Engineer: The target is an FKBP-type peptidyl-prolyl cis-trans isomerase from Methanosarcina, possibly just one domain: MECGKEKKKILKIAPEEAYGEYKDYLVQKIPLLRLELSEPPEAGERIITPGGKEVKVLDSTETCAILDFNHELAGKTLILEIKLVSIVSKPEI

The starting antibody Fv is: VH: EVHLVESGGGLVQPGRSLRLSCAASGFTVSDYRMHWVRQAPGKGLEWVSDIKAGTDSTGYADSVKGRFTVSRDNAKNSLYLQMNSLRGEDTAIYYCAKRTELAFGGPKSQIDVWGQGTTVTVSS VL: DIQMTQSPILLSASVGDRVTITCRASQSIGSYLNWYQQRTNGSPRLLIYAASRLASGVPSRFSGSGSGTDFTLTINSLQPDDEADYYCQQAKTSRPWTFGAGTRLEIK

Structure prediction before any mutation:
Amino acid sequence: MECGKEKKKILKIAPEEAYGEYKDYLVQKIPLLRLELSEPPEAGERIITPGGKEVKVLDSTETCAILDFNHELAGKTLILEIKLVSIVSKPEI
Amino acid sequence: EVHLVESGGGLVQPGRSLRLSCAASGFTVSDYRMHWVRQAPGKGLEWVSDIKAGTDSTGYADSVKGRFTVSRDNAKNSLYLQMNSLRGEDTAIYYCAKRTELAFGGPKSQIDVWGQGTTVTVSS
Amino acid sequence: DIQMTQSPILLSASVGDRVTITCRASQSIGSYLNWYQQRTNGSPRLLIYAASRLASGVPSRFSGSGSGTDFTLTINSLQPDDEADYYCQQAKTSRPWTFGAGTRLEIK
Repeated sequence: MECGKEKKKILKIAPEEAYGEYKDYLVQKIPLLRLELSEPPEAGERIITPGGKEVKVLDSTETCAILDFNHELAGKTLILEIKLVSIVSKPEI
Repeated sequence: EVHLVESGGGLVQPGRSLRLSCAASGFTVSDYRMHWVRQAPGKGLEWVSDIKAGTDSTGYADSVKGRFTVSRDNAKNSLYLQMNSLRGEDTAIYYCAKRTELAFGGPKSQIDVWGQGTTVTVSS
Repeated sequence: DIQMTQSPILLSASVGDRVTITCRASQSIGSYLNWYQQRTNGSPRLLIYAASRLASGVPSRFSGSGSGTDFTLTINSLQPDDEADYYCQQAKTSRPWTFGAGTRLEIK
């Protein structure tokens, strides 16, 4: 059935219905010697793994880096603004 | 894929100003530490400035402190170098550069991206 | 600042030769030493990172070694396209990055 007019709706999508929960076990402390980086990592920077995945540096010490392997939207509630523009369908008999 | 293009170089008189641009494509400039490196004619490479990922923290070589300012425009995905009070010794090709780190080694990933450079000549 | 002393300044060799370029840091930089190639009218190209690891697309005739303060770039079986300037770069600190003065490799 057609609804004729534009309407706005705000949807909140919980993490379990979106990109999942933030998982503490995906935060890993890894020795710098194992990483073989061209320079010491800094918080906020990204590192690429052999599979091509980008991971974020949360912190580093003289010997270790703290890397976050979570999806960047993990644990986030998504807020979507949905606007109905038109519905074009014909009911079956 | 990943690409950096510098522009804004030219011939200027000492004491004048010039603004260099570095347009990035294939990545988000605010996610990575970005650098300016210069090379005087017939000379080696000299680091000039950087700007940290995700922050406004900037650093400068002693030779340019107080005269040069690095900045980023995230909407245009671009890096800038404002150069004031230019001197003859600032004459150089200016490169912008991005470093991407690889964990555990990986022969197919690109660690380093440099632009082609833009030439600044400071002369009377 | 960490100073990088690179030698020789000029190197002349023939195709097929094995050449070495050395770089010394004024203080320990661990393995945070990179090597760059720059051909005439070209931009710097990363060859070696973390002292000994080949960057993507770099032929295996290039190799790097060393740690701490003393580092070596070796080119085995020199090819005509290896004619370039070569720079070492310390990245232990980034403010500033520090480069060697460079080595010009000429092919006879």

What does the site look like?

Analyst: It combines an acidic loop, including E36, E39 and E42, a strand carrying E45, R46, I47 and I48, and nearby hydrophobic residues such as L35, P50 and F69. Binder residues carry VH or VL and are numbered sequentially along each chain; unlabelled residues are the target's. All structures and binding outcomes here are computed, not measured.

Engineer: With the starting design as the reference, can VH A53F with VL A91Y out-bind it?

Analyst: No, it is predicted to fall short. VH A53 in CDR-H2 grazes G44 and E45, and VL A91 in CDR-L3 packs against E39. The variant has no reliable pose, so crowding by either aromatic ring is only a guess.

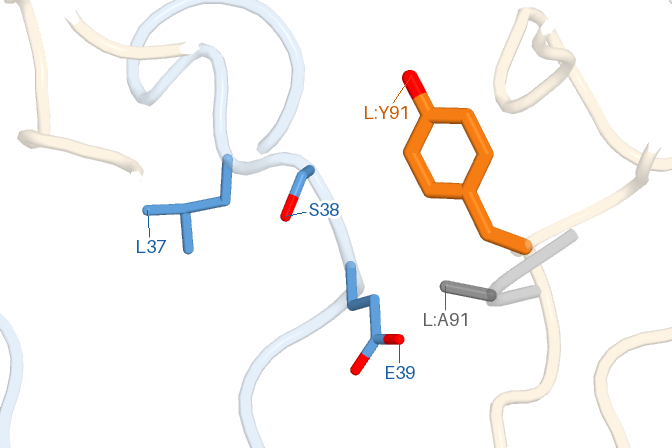
VL A91Y near target L37, S38 and E39, with the old side chain gray, the new one orange and target residues blue. Here and below, any dashes link polar atoms that lie close in one sampled model; the text counts only contacts that most of the models share.

Engineer: What does VH D31W/R33H with VL A50V do to the strength of the complex?

Analyst: It weakens it in the prediction. In CDR-H1, VH D31 forms a salt bridge with R46, and VH R33 with E42 and E45; VL A50 only brushes E36 to S38. No dependable pose emerges, but giving up two complementary charges is a plausible cost.

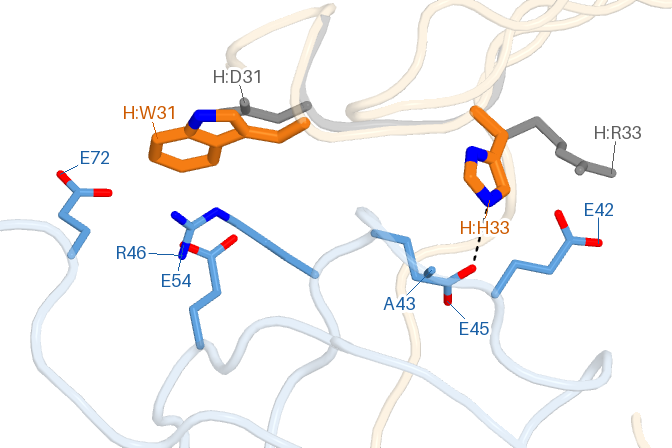
VH D31W/R33H near target E42, E45 and R46.

Engineer: Is VH Y32Q with VL R53G/S94G an upgrade?

Analyst: No, more of a predicted sidegrade, so the reference stays. VH Y32 loses its hydrogen bond to E54, VL R53 its salt bridge to E36, and VL S94 its faint contact with E39 and E42. New CDR-H3 contacts with P41, I47 and the L35 backbone may compensate.

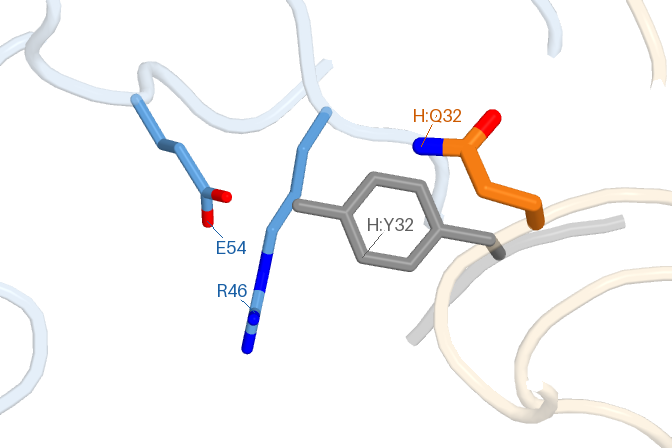
VH Y32Q near target R46 and E54.

Engineer: True or false: VH L102T with VL N34D would outperform the reference.

Analyst: False, it is expected to underperform. VH L102 in CDR-H3 lightly touches E36, L37, I47 and I48, while VL N34 skims S38. The variant's placement is uncertain. Either losing hydrophobic surface or adding negative charge near the acidic loop could be responsible.

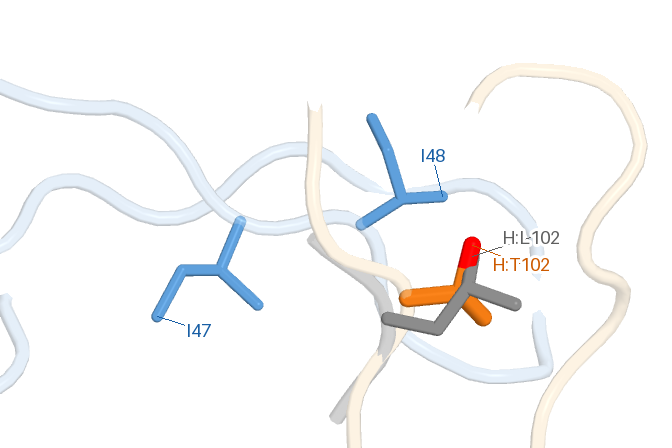
VH L102T near target I47 and I48.

Engineer: Would swapping the reference for VH F104W/K108H improve our hit?

Analyst: Yes, a predicted improvement, and it becomes the reference. VH F104 in CDR-H3 rests against I30, L35 and P50. Tryptophan packs against L35, T49, P50 and F69 and hydrogen-bonds to the R34 backbone, while its main chain pairs with I48. VH H108 also reaches I48, where lysine had no lasting contact. A broad ring with a hydrogen-bond donor seems to suit this patch, though either substitution may contribute.

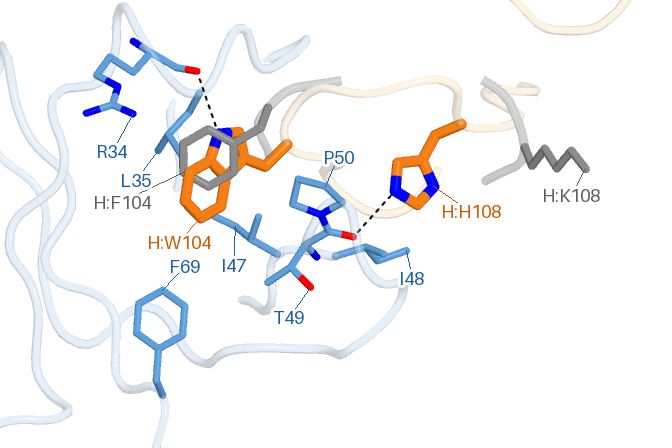
VH F104W/K108H near target R34, L35, I48, T49, P50 and F69.

Engineer: Can VH A103V out-bind that reference?

Analyst: Yes, the model says it can, so valine is carried forward. Alanine only grazes L35 to L37 and I48, whereas valine packs against I48. Its branched side chain probably fills spare hydrophobic space.

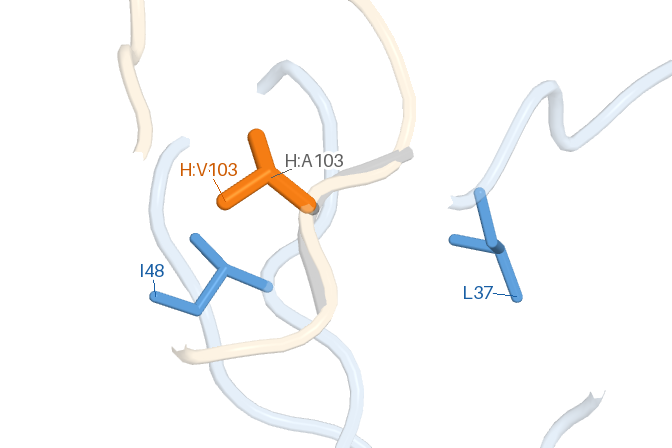
VH A103V near target L37 and I48.

Engineer: What does VH E101R/G105E with VL A91R do to the complex?

Analyst: It strengthens predicted binding, and all three are kept. The pose shifts. VH E101 lay against I48, with acidic E54 nearby. Arginine forms a salt bridge with E45, hydrogen-bonds to the E39 and P40 backbones, packs against L37 and pairs its main chain with I48. VL 91 trades packing on E39 for a backbone hydrogen bond to S38, while VH 105 goes from brushing L35 and P50 to no steady contact. Positive charge plausibly suits the acidic loop, but no substitution is isolated.

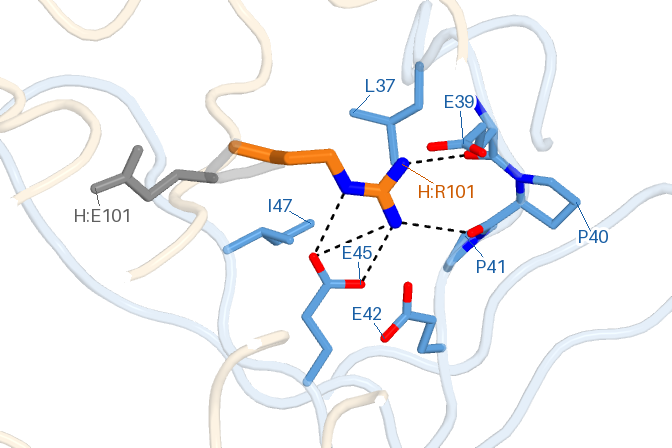
VH E101R near target L37, E39, P40 and E45.

Engineer: Is VH S109L with VL Y32L/K92G an upgrade?

Analyst: No, a large predicted downgrade. VL Y32 in CDR-L1 packs against S38 and hydrogen-bonds to the E36 and S38 backbones, VL K92 makes a backbone hydrogen bond to S38, and VH S109 just reaches I48. The variant has no trustworthy pose. Leucine lacks tyrosine's hydroxyl and glycine may loosen CDR-L3, so I suspect a poorer hold on the loop.

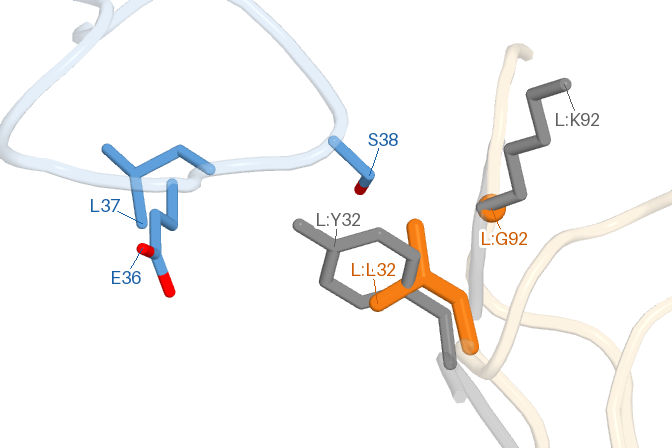
VL Y32L/K92G, laid onto the earlier pose, near target E36, L37 and S38.

Engineer: True or false: VH S30H/R99Y would outperform the reference.

Analyst: False, the prediction has it underperforming. VH R99 in CDR-H3 forms salt bridges with E39, E42 and E45, while tyrosine merely brushes E39. VH 30 grazes G44 either way, making the lost charge the likelier cause.

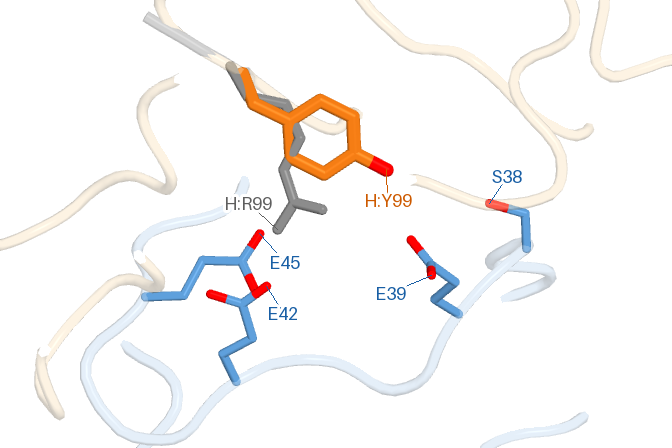
VH R99Y near target E39, E42 and E45.

Engineer: Would moving to VH D31E with VL K92Y improve our hit?

Analyst: Yes, a computed improvement, giving a new reference. Glutamate retains aspartate's backbone pairing and packing with R46, its salt bridges to R46 and K56, and its proximity to like-charged E72. VL Y92 keeps the backbone hydrogen bond to S38 and adds packing there, although VL R91 loses its own bond to S38. The ring's packing or glutamate's longer reach could explain the gain.

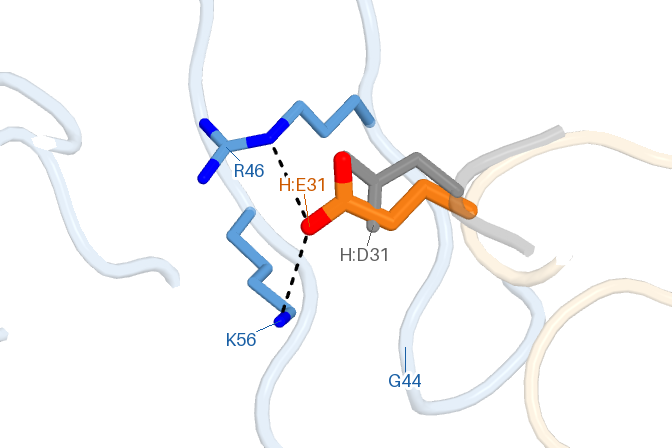
VH D31E near target G44, R46 and K56.

Engineer: Can VH W104Y out-bind the reference?

Analyst: No, it is predicted to fall far short. Tyrosine keeps L35 and T49 and pairs its backbone with I48, but loses P50, F69 and the hydrogen bond to R34. Together with the earlier phenylalanine, this suggests that a single ring serves the patch less well than tryptophan's indole.

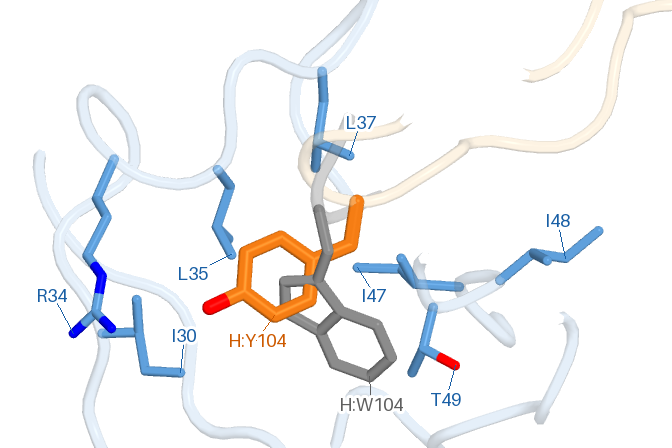
VH W104Y, with the old binder laid onto the new pose, near target R34, L35, I48 and T49.

Engineer: What does VH A53G do to the strength of the complex?

Analyst: It weakens it greatly in the model. Alanine packs against E45 and makes a backbone hydrogen bond to E42; glycine holds neither. The pose shifts, and VH E31 loses R46. The methyl may both fill space and restrain CDR-H2. Phenylalanine also fared poorly here, though with a second substitution and an earlier reference.

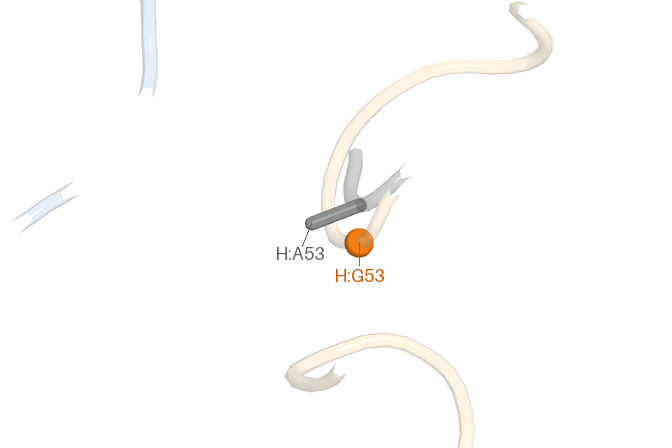
VH A53G, with the old binder laid onto the new pose and no target residue close enough to draw.

Engineer: Is VH R33S an upgrade?

Analyst: No, a steep downgrade in predicted binding. The salt bridge to E42 becomes a simple hydrogen bond. Again the pose shifts and VH E31 loses R46, even as VH K52 picks up a salt bridge to E42. Arginine's charge and length appear to help position the binder, consistent with the earlier histidine variant.

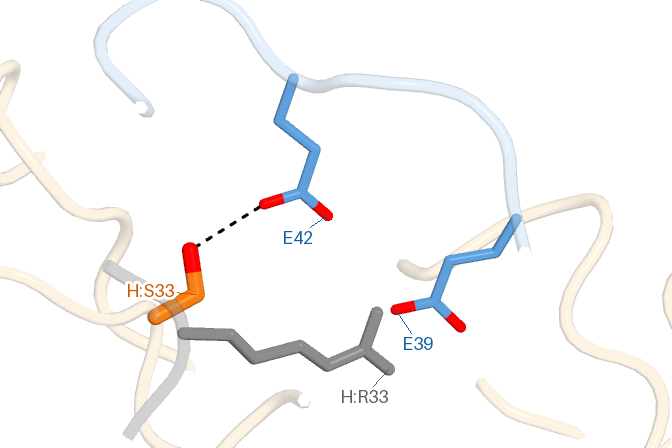
VH R33S near target E39 and E42.

Engineer: True or false: VH L102I with VL R91D would outperform the reference.

Analyst: False, it is expected to underperform badly. VH 102 still packs against I48, and VL 91 still only skims S38. However, VL Y32 loses its bond to the E36 backbone, and VL Y92 lets go of S38. The acidic loop may repel aspartate, but an effect of isoleucine's branching cannot be excluded.

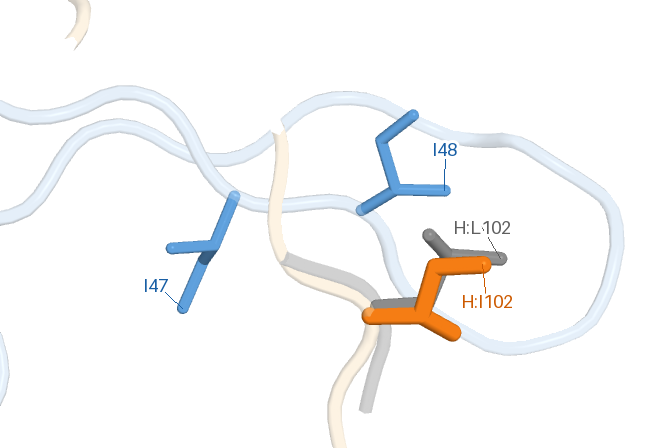
VH L102I near target I47 and I48.

Engineer: Would swapping the reference for VH E31G improve our hit?

Analyst: No, a major predicted setback. Glutamate's salt bridges to R46 and K56 vanish, along with its packing and backbone pairing with R46. This basic spot seems to want an acid: aspartate makes the same contacts, and the tryptophan variant also fared worse.

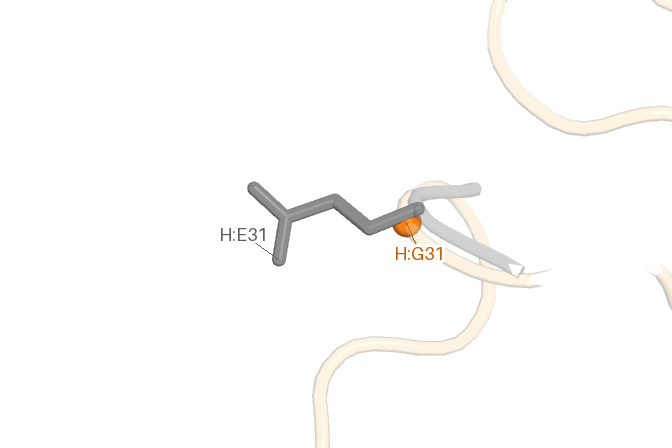
VH E31G, with the old binder laid onto the new pose and no target residue close enough to draw.

Engineer: Which design is best overall?

Analyst: The one carrying VH D31E/E101R/A103V/F104W/G105E/K108H and VL A91R/K92Y. It is predicted to bind far better than the start, with a confidently modelled interface. Its sequence is: VH: EVHLVESGGGLVQPGRSLRLSCAASGFTVSEYRMHWVRQAPGKGLEWVSDIKAGTDSTGYADSVKGRFTVSRDNAKNSLYLQMNSLRGEDTAIYYCAKRTRLVWEGPHSQIDVWGQGTTVTVSS VL: DIQMTQSPILLSASVGDRVTITCRASQSIGSYLNWYQQRTNGSPRLLIYAASRLASGVPSRFSGSGSGTDFTLTINSLQPDDEADYYCQQRYTSRPWTFGAGTRLEIK

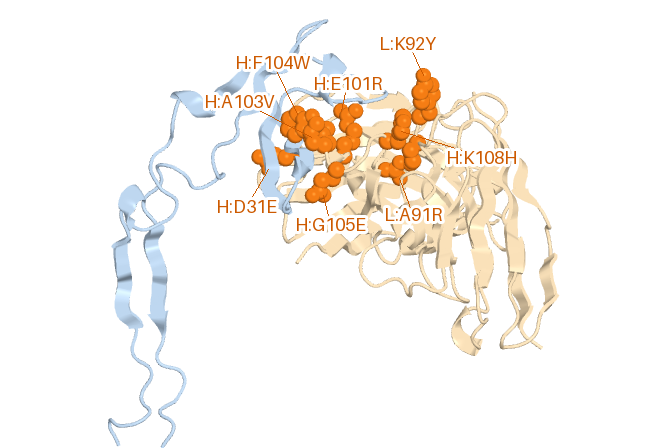
The final complex, with the target pale blue, the binder pale orange and side chains that differ from the start as orange spheres.

Engineer: What does this target want from a binder?

Analyst: The predictions favor arginines at VH 33, 99 and 101 facing E39, E42 and E45, and an acid at VH 31 facing R46 and K56. They favor tryptophan at VH 104 against L35, P50 and F69, valine at VH 103 against L35, L37 and I47, and CDR-H3 backbone pairing with I48. Alanine suits VH 53, and tyrosines at VL 32 and 92 hold the loop around S38.

They disfavor glycine at VH 31 or 53, serine at VH 33 and tyrosine at VH 104, each shown by a single substitution. More tentatively, since these changes came in combination, they argue against removing the charge at VH 99 or placing acids at VL 34 or 91, near the target's acidic loop.